Engineer: This site on the bacterial protein Cupin mixes aromatic and aliphatic side chains on its strands with charged and polar groups in the surrounding loops. How does a nanobody cover the greasy part while satisfying the rest?

The target: MRITRKGEFPGFPGSPDNFTGDVTFTDIYMTDEPGRIVGGTVKFSAGARTHWHSHPFGQILIVTEGTGWTQCEGQERVEINEGDIITCPSDIRHWHGATSATGMTHIAVAEGIDGAYADWQEPVTDEQYLN

The starting nanobody, numbered sequentially rather than by an antibody scheme: EVQLVESGGGLVQAGGFLRLSCELRGSSFSLYKDAWFRQAPGKEREFVAGMLSNGATEEFVKGRFTISRDNAKSTVYLQMSSLKPEDTAIYFCARAFGLFNNFHESEFPYWGRGTQVTVSS

Predicted starting complex, target first:
């Protein structure tokens, strides 16, 4: 059994290759082999969001603080709030992040194969983000 | 806890060879990507070579520097050949989770203390 205590993980910023605005990974968690689960606690400042991306095996988001937005390609942007659980289907392009006014923190959990957990694509434009 | 210990630096003549080692204590290769960066005096730290969790590599000093690993020894290597005085720098190994397929310095939370490489003309 492995326990990571609060504050033990040093954290790191999200790359502009995958995120717009200020994003911080405050924790990372994963199963050892043969497990394939990976997850992270991700903090978005106001206006920050992921690029468009998809997951080969889907993704679960759990909002732990604040208010955010999410959108699957072809659907309307939706507000997500503290305590909400979002199940993102496999191979559907989506994005998620904070609202333009407030920050948001969520847990994200996904499954991968051979180190491939997501297919990261183009930035979400301000027009798409503000809808 | 992830700990990185570099070794193998030193003084070498131009045209020479050197192999740097980075021992990756307390961690496994399957979840992480590993990279070498270098920093010359008065310059910004720059990417040198990296290896994704699946073993795929990227090498910035094309044709002269090669990254490899030995899973049984928990060690990542930088094989340096045809060394030039401009390769003089402190070389750092770094480790990050393999969430993204790039080697941006800002994504690496774990760093070694560095090992000095000095190439004389």
């Amino acid at each position: 059994m492995r326990i990571t205590r609060k504050g033990e993980f040093p954290g790191f910023p999200g790359s502009p290759d995958n995120f717009t605005g200020d994003v911080t990974f405050t924790d990372i968690y994963m199963t050892d082999e043969p497990g394939r689960i990976v997850g992270g606690t991700v903090k978005f400042s106001a206006g920050a969001r992921t690029h468009w991306h998809s997951h080969p095996f889907g993704q679960i988001l759990i909002v732990t603080e604040g208010t955010g937005w999410t959108q699957c390609e072809g659907q309307e942007r939706v507000e997500i709030n503290e305590g909400d659980i979002i199940t993102c289907p496999s191979d559907i392009r989506h994005w998620h992040g904070a609202t333009s006014a407030t920050g948001m923190t969520h847990i994200a959990v996904a499954e991968g194969i051979d180190g491939a957990y997501a297919d990261w694509q183009e930035p979400v434009t301000d027009e798409q983000y503000l809808n | 806890e992830v700990q990185l210990v570099e070794s193998g630096g030193g003084l070498v003549q131009a045209g020479g060879f050197l192999r740097l080692s980075c021992e990756l204590r307390g961690s496994s290769f399957s979840l992480y990507k590993d990279a070498w960066f270098r920093q010359a005096p008065g310059k910004e730290r720059e990417f040198v070579a990296g290896m994704l969790s699946n073993g795929a590599t990227e090498e910035f000093v094309k044709g002269r520097f090669t990254i490899s690993r030995d899973n049984a020894k928990s060690t990542v290597y930088l094989q340096m050949s045809s060394l030039k005085p401009e390769d003089t720098a402190i070389y750092f190994c770094a480790r990050a989770f393999g969430l993204f397929n790039n080697f941006h310095e800002s994504e690496f939370p774990y760093w070694g203390r560095g090992t000095q490489v000095t190439v004389s003309s």

Analyst: Every structure and outcome here is a computed prediction, untested by experiment. Initially, binder L31, F97, L99 and F100 meet the hydrophobic surface, with F100 against target N18, F19, F25 and W120. Binder H104 hydrogen-bonds to target D17.

Engineer: How would you categorise L31→T + N102→A, in CDR1 and CDR3?

Analyst: Predicted affinity-neutral, so the parent stays. Threonine keeps leucine's contact with target M30. Binder N102 only grazes target S15, D17 and N18, and alanine still brushes D17, so little seems to be lost.

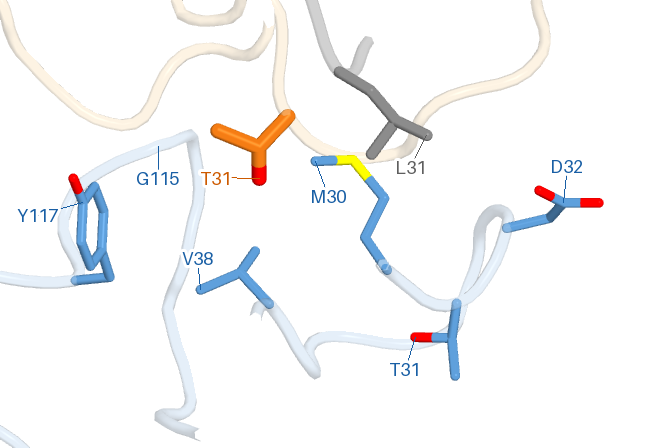
L31→T near target M30 and V38, with the old side chain gray, the new one orange and target residues blue. These views use one predicted model apiece and draw its polar contacts as dashes; the text goes by what most predictions agree on, which may be fewer bonds.

Engineer: Were the binder to carry N102→W, how would it fare?

Analyst: Likely worse than the parent. No reliable binding pose emerges, so there are no new contacts to read. The large indole may not fit beside the polar loop that asparagine skims.

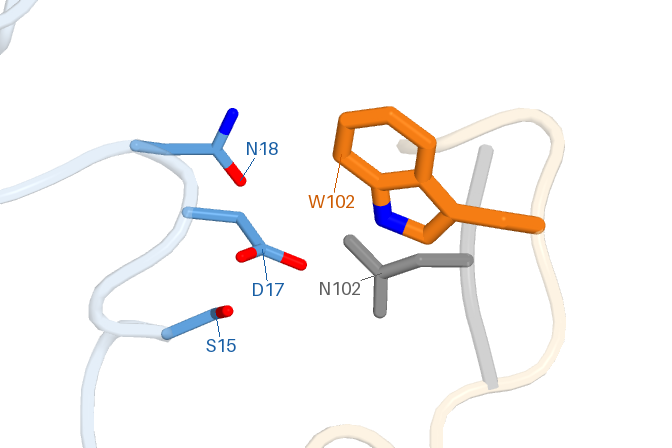
N102→W beside target S15, D17 and N18.

Engineer: Briefly, S30→D in CDR1 and binding?

Analyst: No real effect is predicted, so it is not kept. Serine rests against target E33, and aspartate puts a like charge nearby. Binder H104 gains a hydrogen bond to target S15 while binder F97 leaves target F9, so gains and losses may cancel.

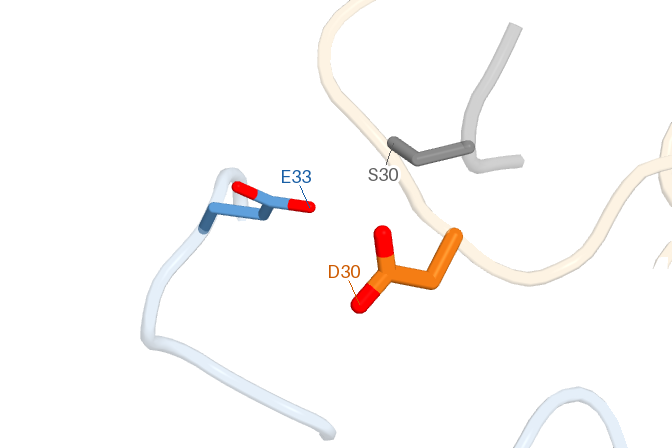
S30→D beside target E33.

Engineer: Does N102→P make it bind better?

Analyst: No, it is predicted to bind worse, and its placement becomes uncertain. Asparagine's contacts are slight and alanine was tolerated in the first step, so proline's backbone restriction may be the trouble.

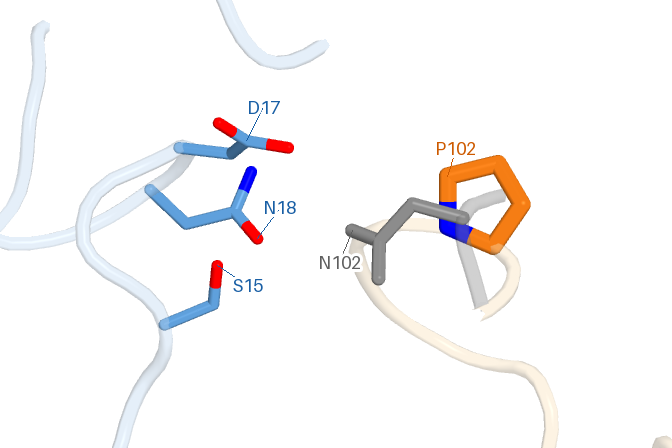
N102→P laid onto the earlier design's pose, near target S15, D17 and N18.

Engineer: Which category fits L31→E + F100→Y, in CDR1 and CDR3?

Analyst: Affinity-reducing in the prediction, with no dependable pose. One replacement puts charge where leucine met target M30, and the other adds a hydroxyl to the ring facing target F19, F25 and W120. Either could be costly to bury, and this step cannot separate them.

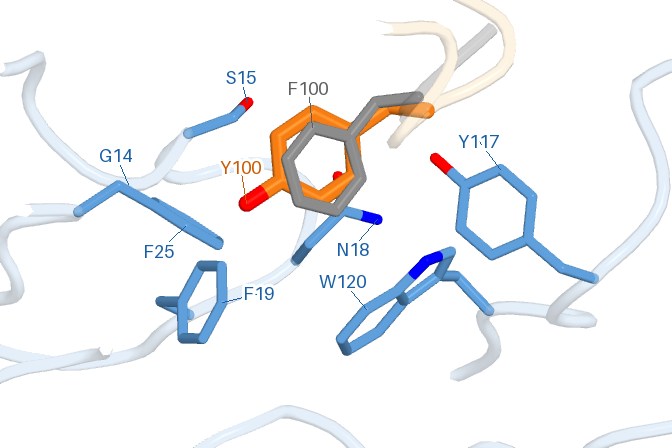
F100→Y among target N18, F19, F25 and W120.

Engineer: How would N54→Y in CDR2 fare?

Analyst: Likely on par with the parent, which stays. Asparagine hardly reaches target D114, whereas tyrosine lies against D114 and G115. Extra contact at this edge apparently adds little.

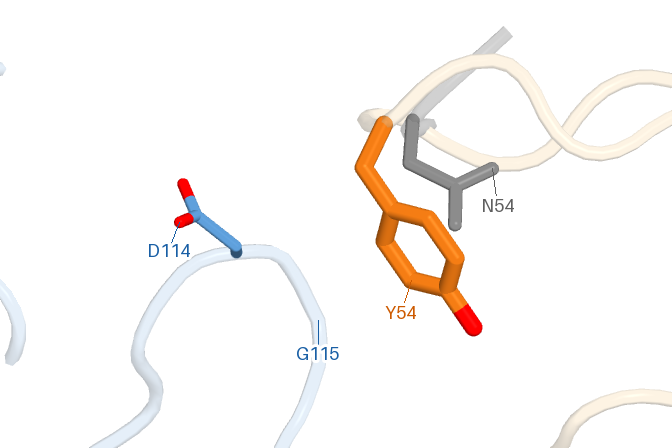
N54→Y near target D114 and G115.

Engineer: What about S27→Y + S30→R, both in CDR1?

Analyst: The pair improves predicted binding and becomes the parent. Binder S27 had no lasting contact, but tyrosine leans on target R2 and hydrogen-bonds to it. Arginine reaches beyond serine's partner, target E33, to M30 and R36, and hydrogen-bonds to the target backbone at T31, G35 and I37. Binder P109 also meets target P10. Arginine's length and multiple donors plausibly suit this loop, though neither replacement is tested alone.

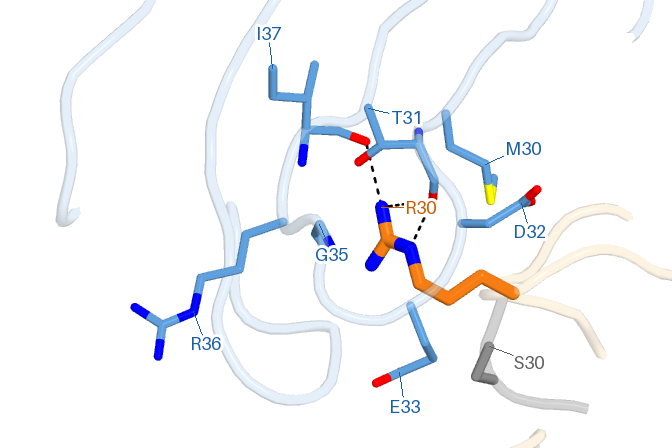
S30→R among target T31, E33, G35, R36 and I37.

Engineer: Does P109→K in CDR3 help binding?

Analyst: No, the predicted binding is far worse. Proline sat against target P10, and with lysine no trustworthy pose remains. A flexible, charged residue probably sacrifices both that ring contact and the loop's shape.

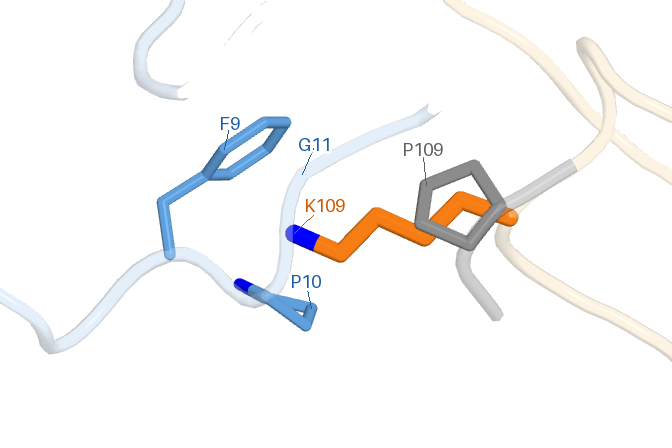
P109→K near target F9, P10 and G11.

Engineer: How do you classify L31→I + E107→H, in CDR1 and CDR3?

Analyst: Predicted affinity-reducing. Leucine now touches target M30, V38 and G115, while isoleucine keeps only M30. Position 107 trades target F12 for S15, although binder P109 picks up F12. Thinner hydrophobic contact may be responsible, but either replacement could be the cause.

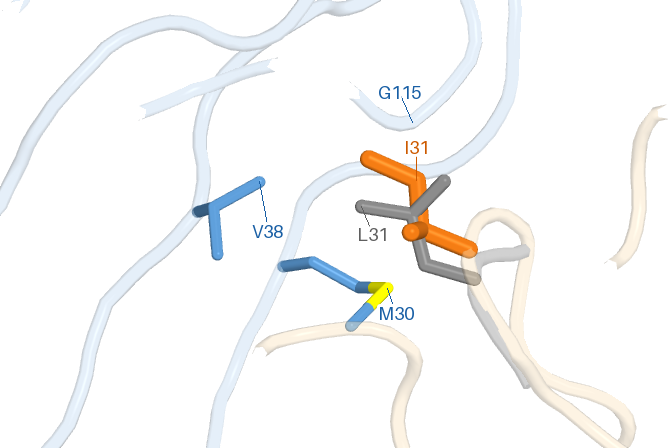
L31→I near target M30, V38 and G115.

Engineer: Were CDR3 to carry L99→I, how would it compare?

Analyst: Likely better than the parent, so it is carried forward. Both isomers touch target F25, I28 and Y117 and make a backbone hydrogen bond to Y117. Binder H104 gains a hydrogen bond to target S15. The contacts explain little, though isoleucine's earlier branch may fit better or steady the backbone.

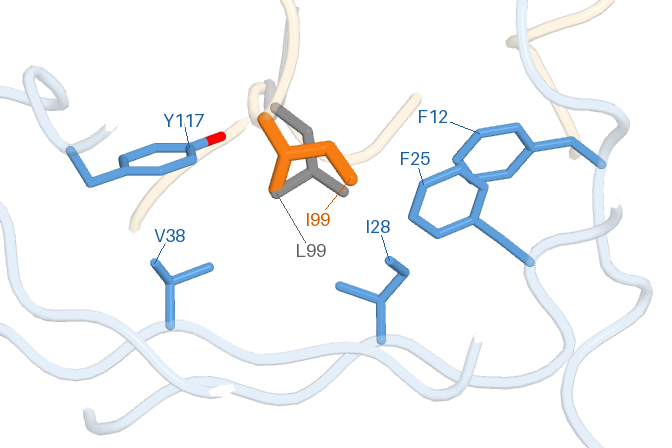
L99→I among target F25, I28 and Y117.

Engineer: And the effect of I99→F?

Analyst: It greatly impairs predicted binding. Phenylalanine keeps the same partners, but the rest of CDR3 rearranges. Binder H104 loses its bond to target S15, binder S106 leaves target P13, and binder E107 moves from target F12 to S15. I infer that the ring is too bulky and displaces the loop.

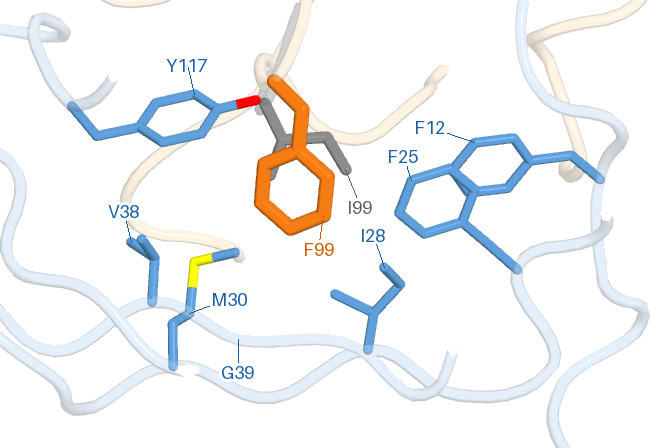
I99→F among target F12, F25, I28 and Y117.

Engineer: Does F97→P in CDR3 strengthen binding?

Analyst: Yes, predicted binding goes up, and this is the new parent. Proline retains target F9 and I28 but gives up M30, while binder F29 gains contact with target F9 and I28. That comes despite binder L31 losing target V38 and binder H104 losing its S15 bond. The compact ring may make room for F29 and stiffen CDR3.

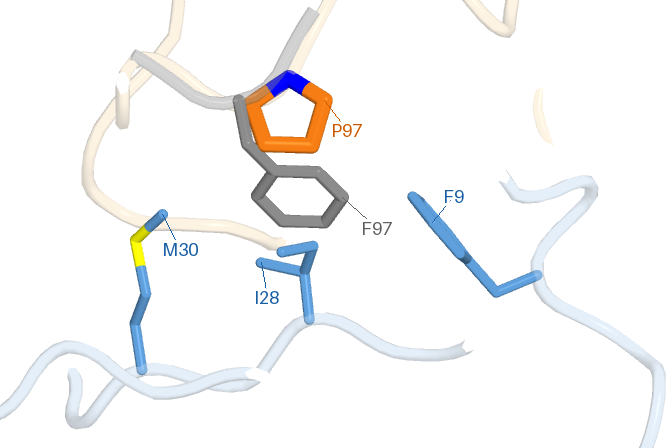
F97→P near target F9, I28 and M30.

Engineer: Which category for Y110→L in CDR3?

Analyst: Affinity-reducing, as modelled. Tyrosine covers target F9 and P10, whereas leucine reaches only P10. Binder L31 also loses target G115, though binder P109 gains target F12. A broad aromatic face probably spans this spot better.

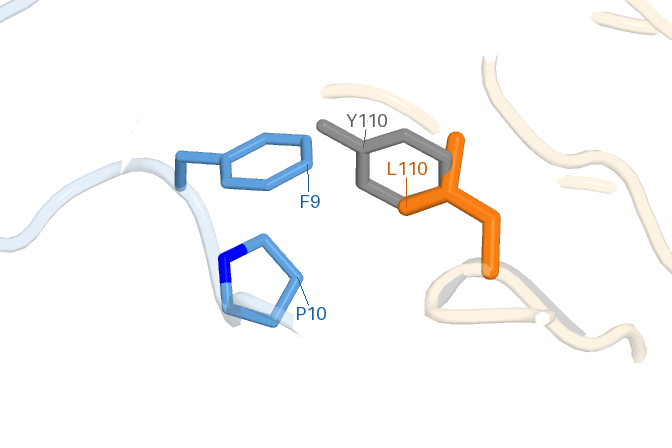
Y110→L beside target F9 and P10.

Engineer: How would the binder fare with F29→Y in CDR1?

Analyst: Likely worse than the parent. Phenylalanine contacts target F9, I28, Y29 and M30. Tyrosine hydrogen-bonds to the target's I28 backbone but loses target F9 and Y29. Satisfying the hydroxyl seems to cost more in ring contact than it returns.

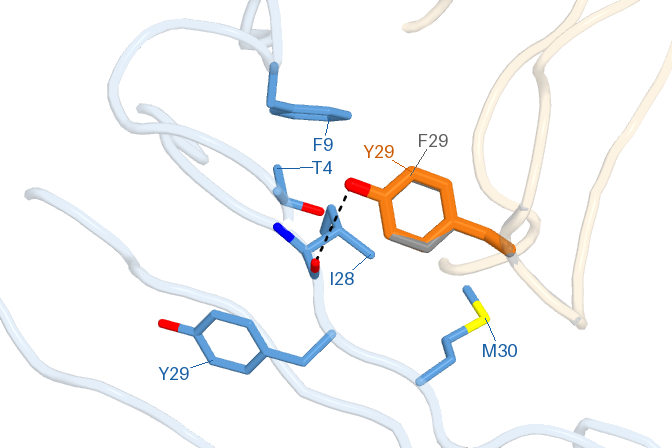
F29→Y among target F9, I28, Y29 and M30.

Engineer: Briefly, P97→L and binding?

Analyst: A large impairment is predicted. Leucine keeps target I28 but loses F9. Binder I99 loses its backbone bond to target Y117 and binder L31 leaves target G115, despite new contacts from binder R30 and E107. With phenylalanine also behind proline, compactness or backbone constraint seems to matter more here than hydrophobic bulk.

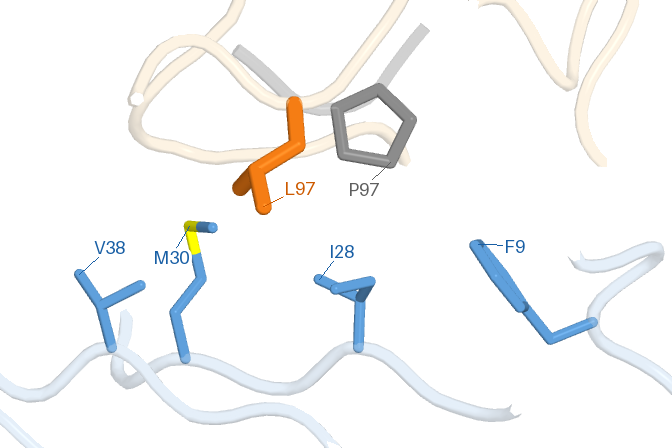
P97→L near target F9, I28 and M30.

Engineer: Which design is best overall?

Analyst: The one carrying S27→Y + S30→R + F97→P + L99→I. It is predicted to bind far better than the start, with a confidently modelled interface.

Its sequence: EVQLVESGGGLVQAGGFLRLSCELRGYSFRLYKDAWFRQAPGKEREFVAGMLSNGATEEFVKGRFTISRDNAKSTVYLQMSSLKPEDTAIYFCARAPGIFNNFHESEFPYWGRGTQVTVSS

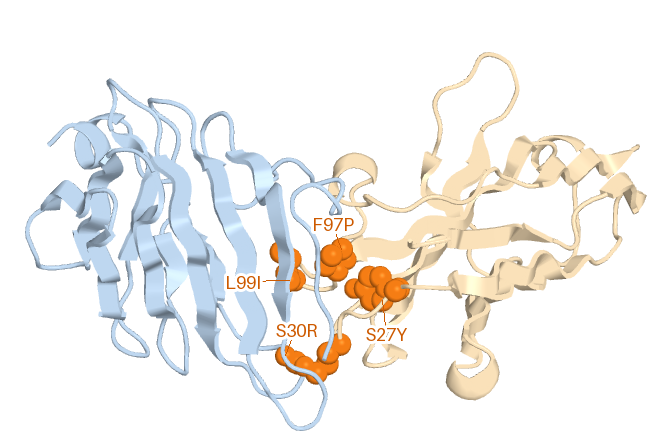
The final complex, with the target pale blue, the binder pale orange and side chains that differ from the start as orange spheres.

Engineer: So what does this target want from a binder?

Analyst: The predictions favor a closely fitted hydrophobic core. Binder F29 and compact P97 share target F9 and I28, while branched I99 meets target F12, F25, I28 and Y117. Binder F100 faces target F19, F25 and W120, and L31 covers target M30, though neither is varied alone. Proline at 109 and an aromatic at 110 cover target F9 and P10.

Around that core, they favor binder R30 bonding to the target's loop backbone, with H104 bonding to target D17. Binder S28 ends up holding target R2, so Y27's own contribution is uncertain.

They disfavor phenylalanine at binder position 99, leucine at 97 or 110, tyrosine at 29, lysine at 109, and tryptophan or proline at 102.